Scientist: The target is a bacterial MazE family transcriptional regulator: MSEAFEPEAGDLIWTDFDPRTGREQGGRRPALVVSPLAFWRASGFAIVCPITSRIRPFGTSVVLPTGLKLGGEILTSHVRSIDTLARPILPVGQAVPSSVLDEVRAKLAALIGLT

The starting design is a 78-residue minibinder: MEFFDVSFFLLFLVLEARDGVREMEEGGESPEAARRLVELLLEALRELSRRTFSSPEEAFEAFRRTPFWQELRRFRAR

Here is the predicted structure of the unmutated complex.
Amino acid sequence: MSEAFEPEAGDLIWTDFDPRTGREQGGRRPALVVSPLAFWRASGFAIVCPITSRIRPFGTSVVLPTGLKLGGEILTSHVRSIDTLARPILPVGQAVPSSVLDEVRAKLAALIGLT
Amino acid sequence: MEFFDVSFFLLFLVLEARDGVREMEEGGESPEAARRLVELLLEALRELSRRTFSSPEEAFEAFRRTPFWQELRRFRAR
Repeated sequence: MSEAFEPEAGDLIWTDFDPRTGREQGGRRPALVVSPLAFWRASGFAIVCPITSRIRPFGTSVVLPTGLKLGGEILTSHVRSIDTLARPILPVGQAVPSSVLDEVRAKLAALIGLT
Repeated sequence: MEFFDVSFFLLFLVLEARDGVREMEEGGESPEAARRLVELLLEALRELSRRTFSSPEEAFEAFRRTPFWQELRRFRAR
């Protein structure tokens, strides 16, 4: 049996977003892990940005490059923390290029500074 | 505690407070209940920023003991 998946920054994952929030439909959705593995090891939480297949040219999102196992854009403004013990995550089996992760993290830093 | 862990730890706290306030509003809680949660967040940030932790795990243990996290957990368990 393969080892348990440990979420590292840059990993693409599938996870169920809680439908009780009213903004997310039930079912499995793709996301990008932006928090480092050390954060997950200390807490059991991962900080993630959801990915949508619809591309909308907002300045707060990052379009996934072609050639990946999934397409669309990373919604940096929808960043959230998830308790991976309560909400299991599954690997897509691919990480984004480091330039994509860097761009997402930069946009997140700008969002924090605007509030 | 490592610098990167502290930054994501603070982001985590802010995200949990944001989501907690939204959940309270959607659940019909009073504005006073949401204000109290934000006050508890600020107290937790002040308390935790004064300490030096030997590990990220120690920091999360301290966080889990804050009135902020305990209040949020109690609300979510309802």

Where do they meet?

Colleague: The binder's first helix lies against the target's strand residues Phe45, Ile47, Arg80 and Ser81, reaching Phe39 and the loop from Val34 to Pro36. Its third helix meets target Ala42 and Ser43. All structures and binding outcomes here are computed predictions, not measurements.

Scientist: What does F8W do in the opening round?

Colleague: It is predicted to boost binding, and becomes the incumbent. Like phenylalanine, the first-helix tryptophan rests against target Val34, Ser35, Pro36, Phe39 and Ile47, though contact with Arg105 drops out here. Its larger ring may fill this mostly nonpolar patch better.

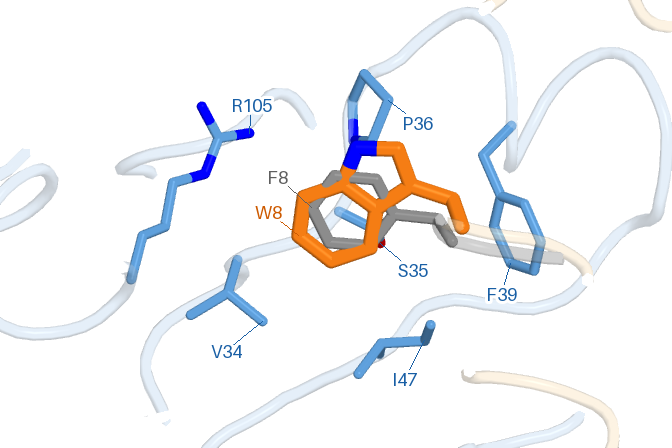
F8W, with the old side chain gray, the new one orange, and target Val34, Ser35, Pro36, Phe39, Ile47 and Arg105 blue. Throughout, dashed lines are the polar contacts of just the one model drawn; some don't hold up in repeat predictions, and the text doesn't count them.

Scientist: And E25R on that incumbent?

Colleague: It is predicted to diminish binding, so Glu25 stays. This reverses a charge on the first helix, but neither side chain holds a contact with the target, so contacts don't explain the loss.

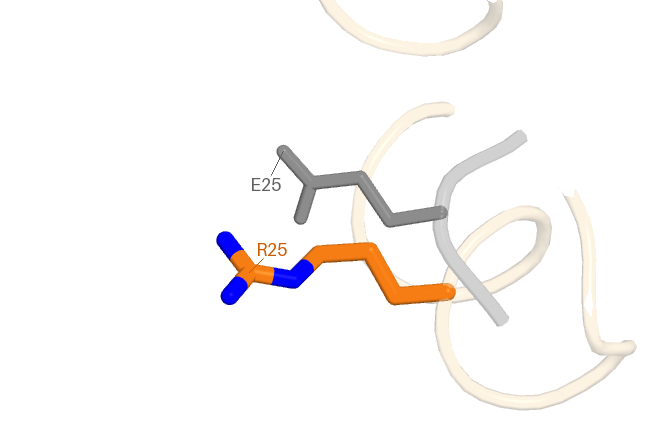
E25R, with no target residue close enough to draw.

Scientist: What about W8F, L11Y and F60M?

Colleague: Together they are predicted to diminish binding sharply, leaving no reliable bound arrangement. The incumbent's Leu11 touches target Ile47 and Ile112, and its Phe60 covers target Ala42 and Ser43. Besides undoing the tryptophan gain, these mutations may crowd the first patch and loosen the second.

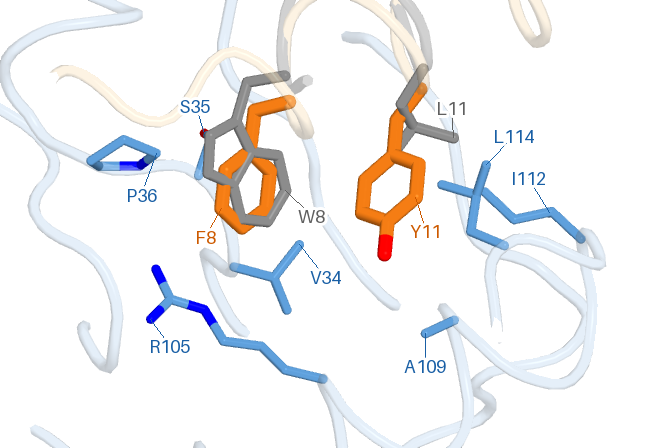
W8F and L11Y near target Val34, Pro36, Arg105 and Ile112.

Scientist: How do F4M, F12Y and E16Q fare?

Colleague: Predicted binding is greatly diminished, and the binder's placement is uncertain. Its Phe12 normally sits against target Phe39, Phe45 and Ser81, while Glu16 hydrogen-bonds to that serine and Phe4 has no stable partner. Burying a tyrosine hydroxyl could be costly, but no mutation is isolated.

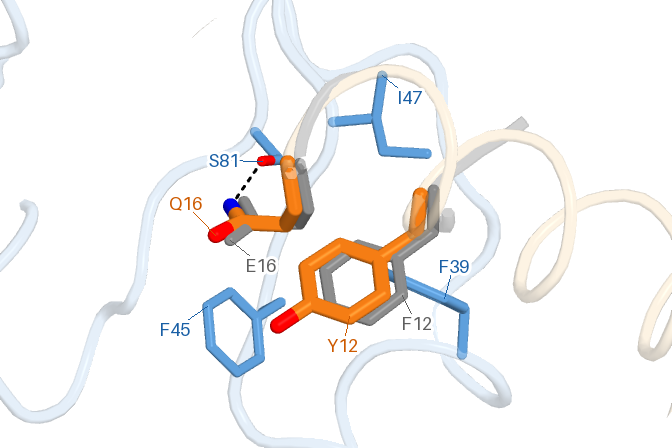
F12Y and E16Q beside target Phe39, Phe45, Ile47 and Ser81.

Scientist: And L15Y, E16N and F60V?

Colleague: They are predicted to diminish binding steeply, with no dependable fit. The binder's Leu15 lies against target Val79 and Arg80, where tyrosine may be too bulky. Shortening binder residues 16 and 60 could also put target Ser81 and Ala42 out of reach.

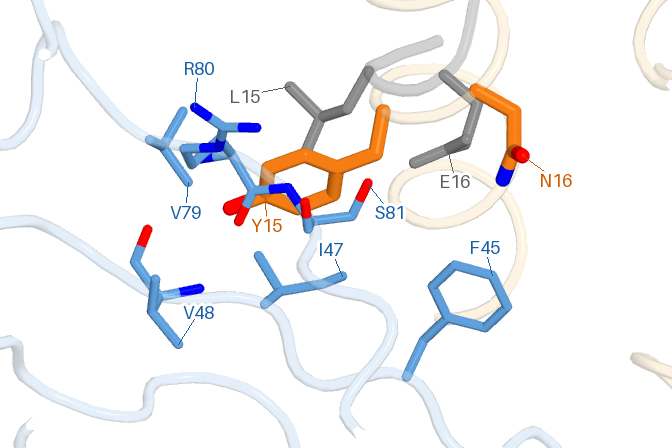
L15Y and E16N, laid onto the earlier pose, near target Val79, Arg80 and Ser81.

Scientist: What does F4E do alone?

Colleague: It diminishes predicted binding and is dropped. An aromatic loop residue becomes acidic, but neither version touches the target consistently in this round, so the cause is unclear.

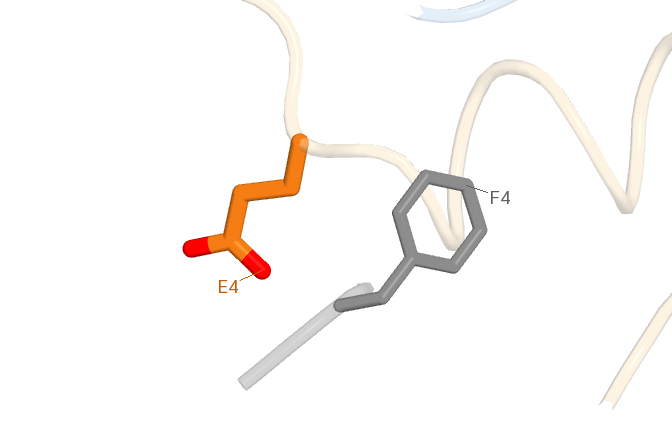
F4E, with the old binder laid onto the new pose and no target residue in range.

Scientist: How about F12K, R22F and E26S?

Colleague: These are predicted to diminish binding severely, and the new contacts can't be trusted. Lysine would bring a charge against target Phe39 and Phe45, a plausible penalty. The binder's Arg22 has no regular partner and its Glu26 only grazes target Arg20, though both mutations could contribute.

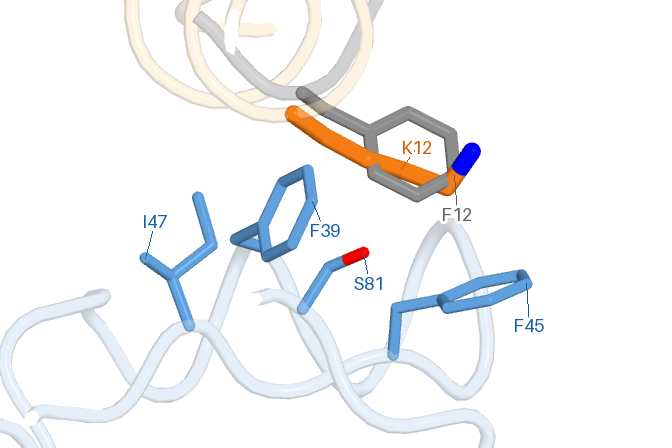
F12K among target Phe39, Phe45, Ile47 and Ser81.

Scientist: What follows from W8I, L15F and R18Y?

Colleague: Binding is predicted to diminish greatly, without a settled placement. Isoleucine lacks the broad face of Trp8, phenylalanine adds bulk beside target Val79, and tyrosine replaces the arginine that hydrogen-bonds to that valine's backbone. Their separate costs are unknown.

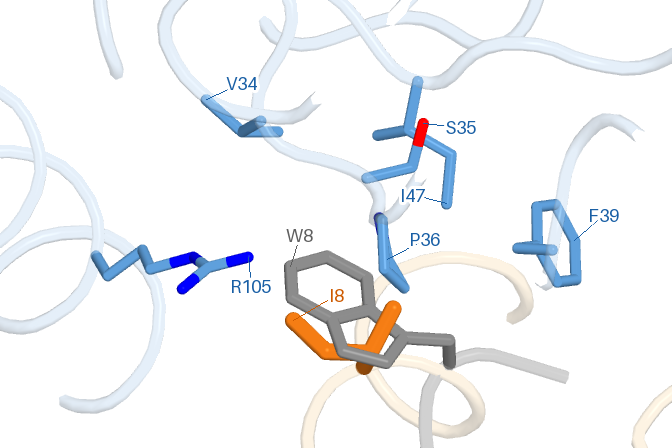
W8I beside target Val34, Pro36, Phe39 and Ile47.

Scientist: And E16K, P56L and F60H?

Colleague: They are predicted to diminish binding heavily, and no convincing complex emerges. Lysine cannot accept a hydrogen bond from target Ser81 as glutamate can. On the binder's third helix, leucine replaces a proline touching target Ala38, and histidine offers target Ala42 a more polar ring. Any of these might hurt.

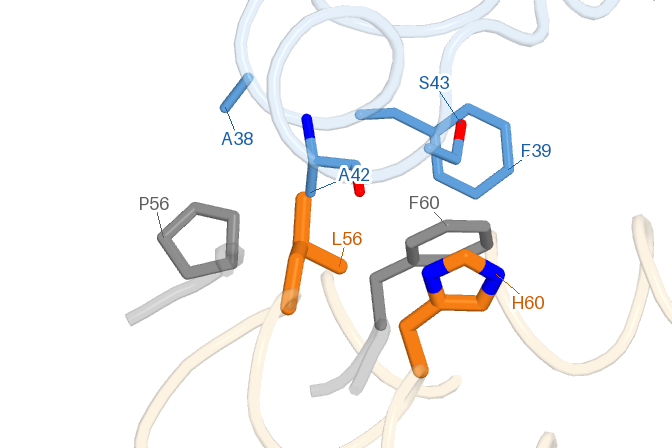
P56L and F60H near target Ala38, Phe39, Ala42 and Ser43.

Scientist: What about E32A, A34V and L41N?

Colleague: This set is predicted to boost binding, and joins Trp8 in the incumbent. All three lie in the second helix, without lasting target contacts before or after. The binder's Leu15 gains contact with target Ser81, so the helices may settle differently, but no single mutation earns the credit.

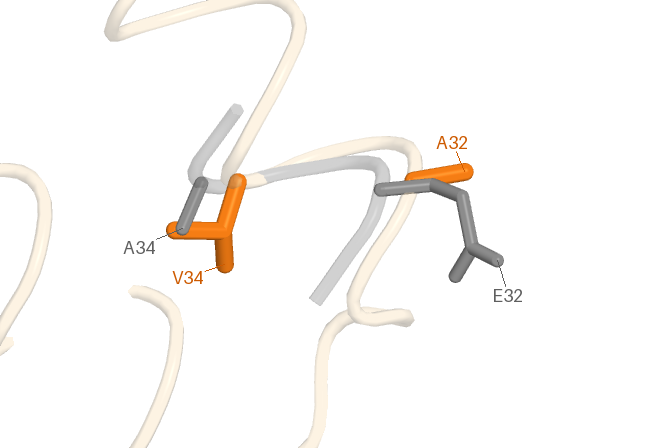
E32A and A34V, with no target residue near enough to show.

Scientist: How does the round with L10E, E16Q and R18W go?

Colleague: Predicted binding diminishes sharply. Gln16 keeps the hydrogen bond to target Ser81, but Trp18 only brushes target Val79, losing the backbone bond. Binder position 10 stays unengaged, though a charge there might disturb the fold. A new salt bridge from binder Asp19 to target Arg80 apparently cannot compensate.

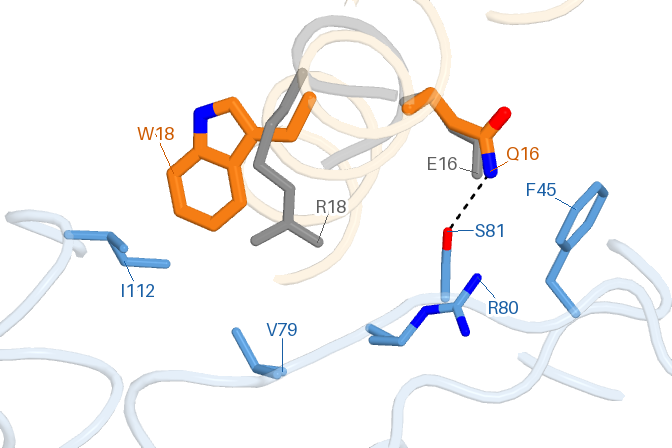
R18W and E16Q near target Val79, Arg80 and Ser81.

Scientist: And W8R, F12L and R18L?

Colleague: They are predicted to diminish binding drastically, with no credible arrangement. In this incumbent, Trp8 again reaches target Arg105, which an arginine might repel. Both aromatic rings that the first two mutations remove touch target Phe39, and Leu18 has no side-chain donor for target Val79.

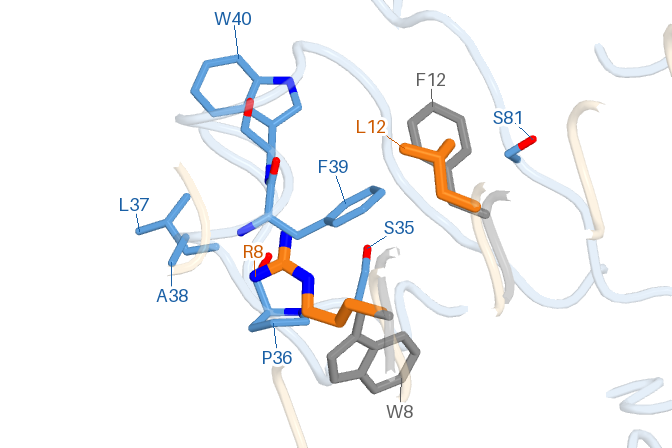
W8R and F12L, laid onto the earlier pose, near target Pro36, Phe39 and Ser81.

Scientist: What of W8A, L11Y and F60V?

Colleague: Expected binding is greatly diminished, and the placement is unresolved. Alanine and valine probably leave gaps at target Pro36 and Ala42, while tyrosine brings bulk and a hydroxyl toward target Ile47.

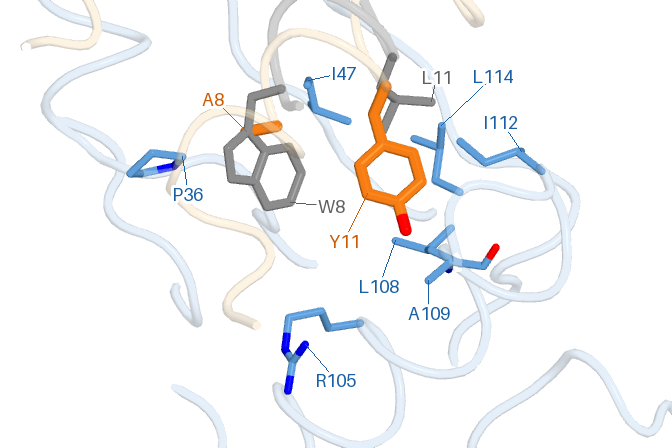
W8A and L11Y near target Pro36, Ile47, Arg105 and Ile112.

Scientist: And F9M by itself?

Colleague: It is predicted to diminish binding sharply. The first helix's Phe9 rests on target Phe39, which methionine scarcely reaches. Binder Phe60 gains contact with that ring, and binder Arg64 hydrogen-bonds to the backbone of target Ala42, yet neither seems to replace the lost aromatic pairing.

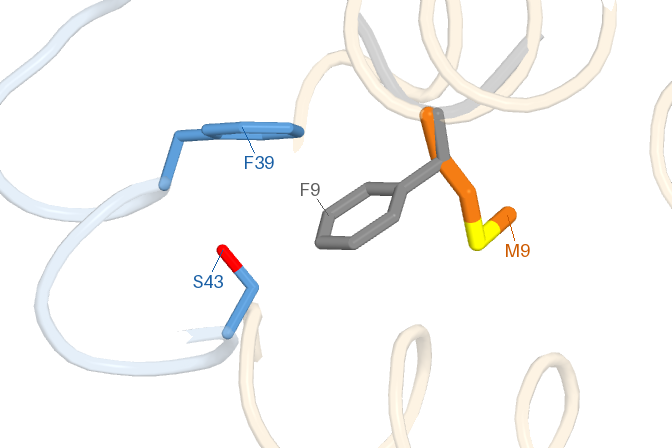
F9M beside target Phe39 and Ser43.

Scientist: What happens with L11Y, F12W and R18D?

Colleague: They are predicted to diminish binding by a wide margin. Tyr11 adds target Val79 and Leu114 to leucine's contacts, but Trp12 loses target Ser81, Asp18 loses the backbone bond, and Pro56 leaves target Ala38. The larger rings may shift the binder out of its fit.

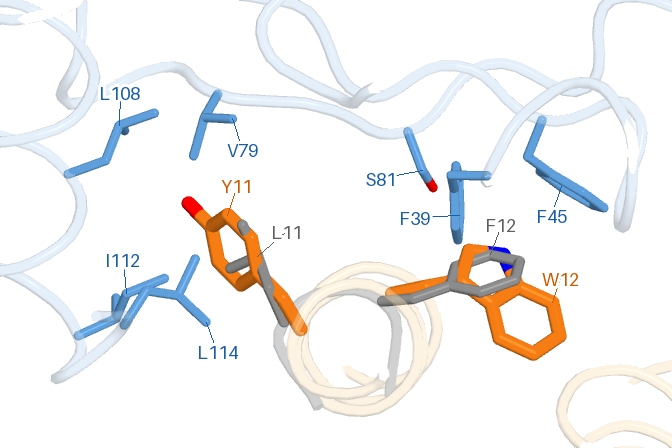
L11Y and F12W among target Phe39, Phe45, Val79, Ile112 and Leu114.

Scientist: And S7T, R18M and P56A?

Colleague: Predicted binding is essentially unchanged, so the incumbent stays. Thr7 loses serine's faint touch on target Leu114, while Ala56 still meets target Ala38. Met18 gives up the bond to target Val79, suggesting that bond is dispensable, at least in this combination.

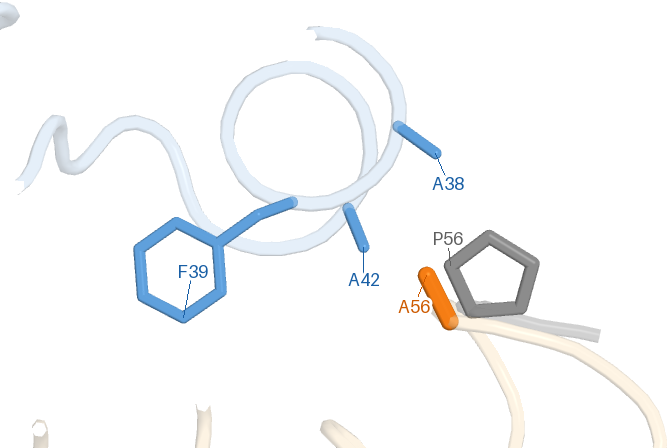
P56A beside target Ala38, Phe39 and Ala42.

Scientist: What about D5G, G27A and F63V?

Colleague: They are predicted to boost binding and are kept. None of these positions engages the target steadily, before or after. Binder Met1 now meets target Pro36, Ala38 and Phe39, while binder Leu11, Leu15 and Pro56 lose target Ile112, Ser81 and Ala38, respectively. Glycine may free the opening loop and alanine may steady the first helix, but neither effect is separable from trimming residue 63.

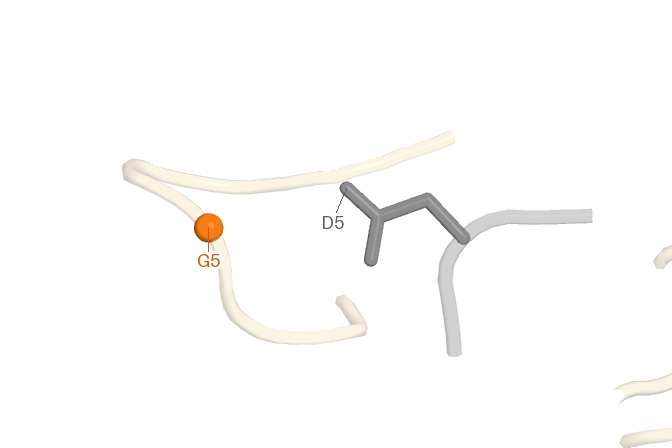
D5G, with the old binder laid onto the new pose and no target residue in range.

Scientist: Which design comes out best overall?

Colleague: The one carrying D5G, F8W, G27A, E32A, A34V, L41N and F63V, which together are predicted to boost binding greatly over the start: MEFFGVSWFLLFLVLEARDGVREMEEAGESPAAVRRLVELNLEALRELSRRTFSSPEEAFEAVRRTPFWQELRRFRAR

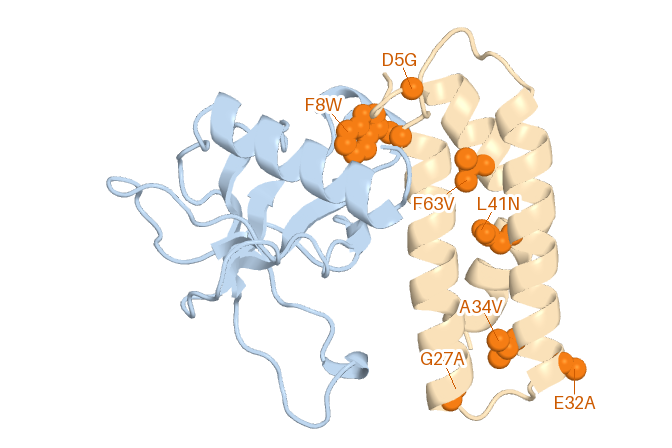
The final complex, with the target pale blue, the binder pale orange and mutated side chains as orange spheres.

Scientist: So what does this target want from a binder?

Colleague: The predictions favor a broad nonpolar face with aromatic rings around target Phe39. Single mutations support binder Trp8 over phenylalanine and Phe9 over methionine. Combined mutations suggest, less firmly, keeping Phe12 and Phe60 aromatic, Leu11 and Leu15 aliphatic, and a hydrogen-bond acceptor at position 16 for target Ser81.

In the final model, binder Phe3 and Phe4 also cover target Arg105, Ala109 and Leu114, binder Trp69 rests on target Phe45, and binder Arg73 forms a salt bridge with target Asp83. The predictions disfavor sets that shrink or charge the central aromatics or swap those leucines for rings. Positions away from the interface deserve attention too, since mutations there move predicted binding both ways.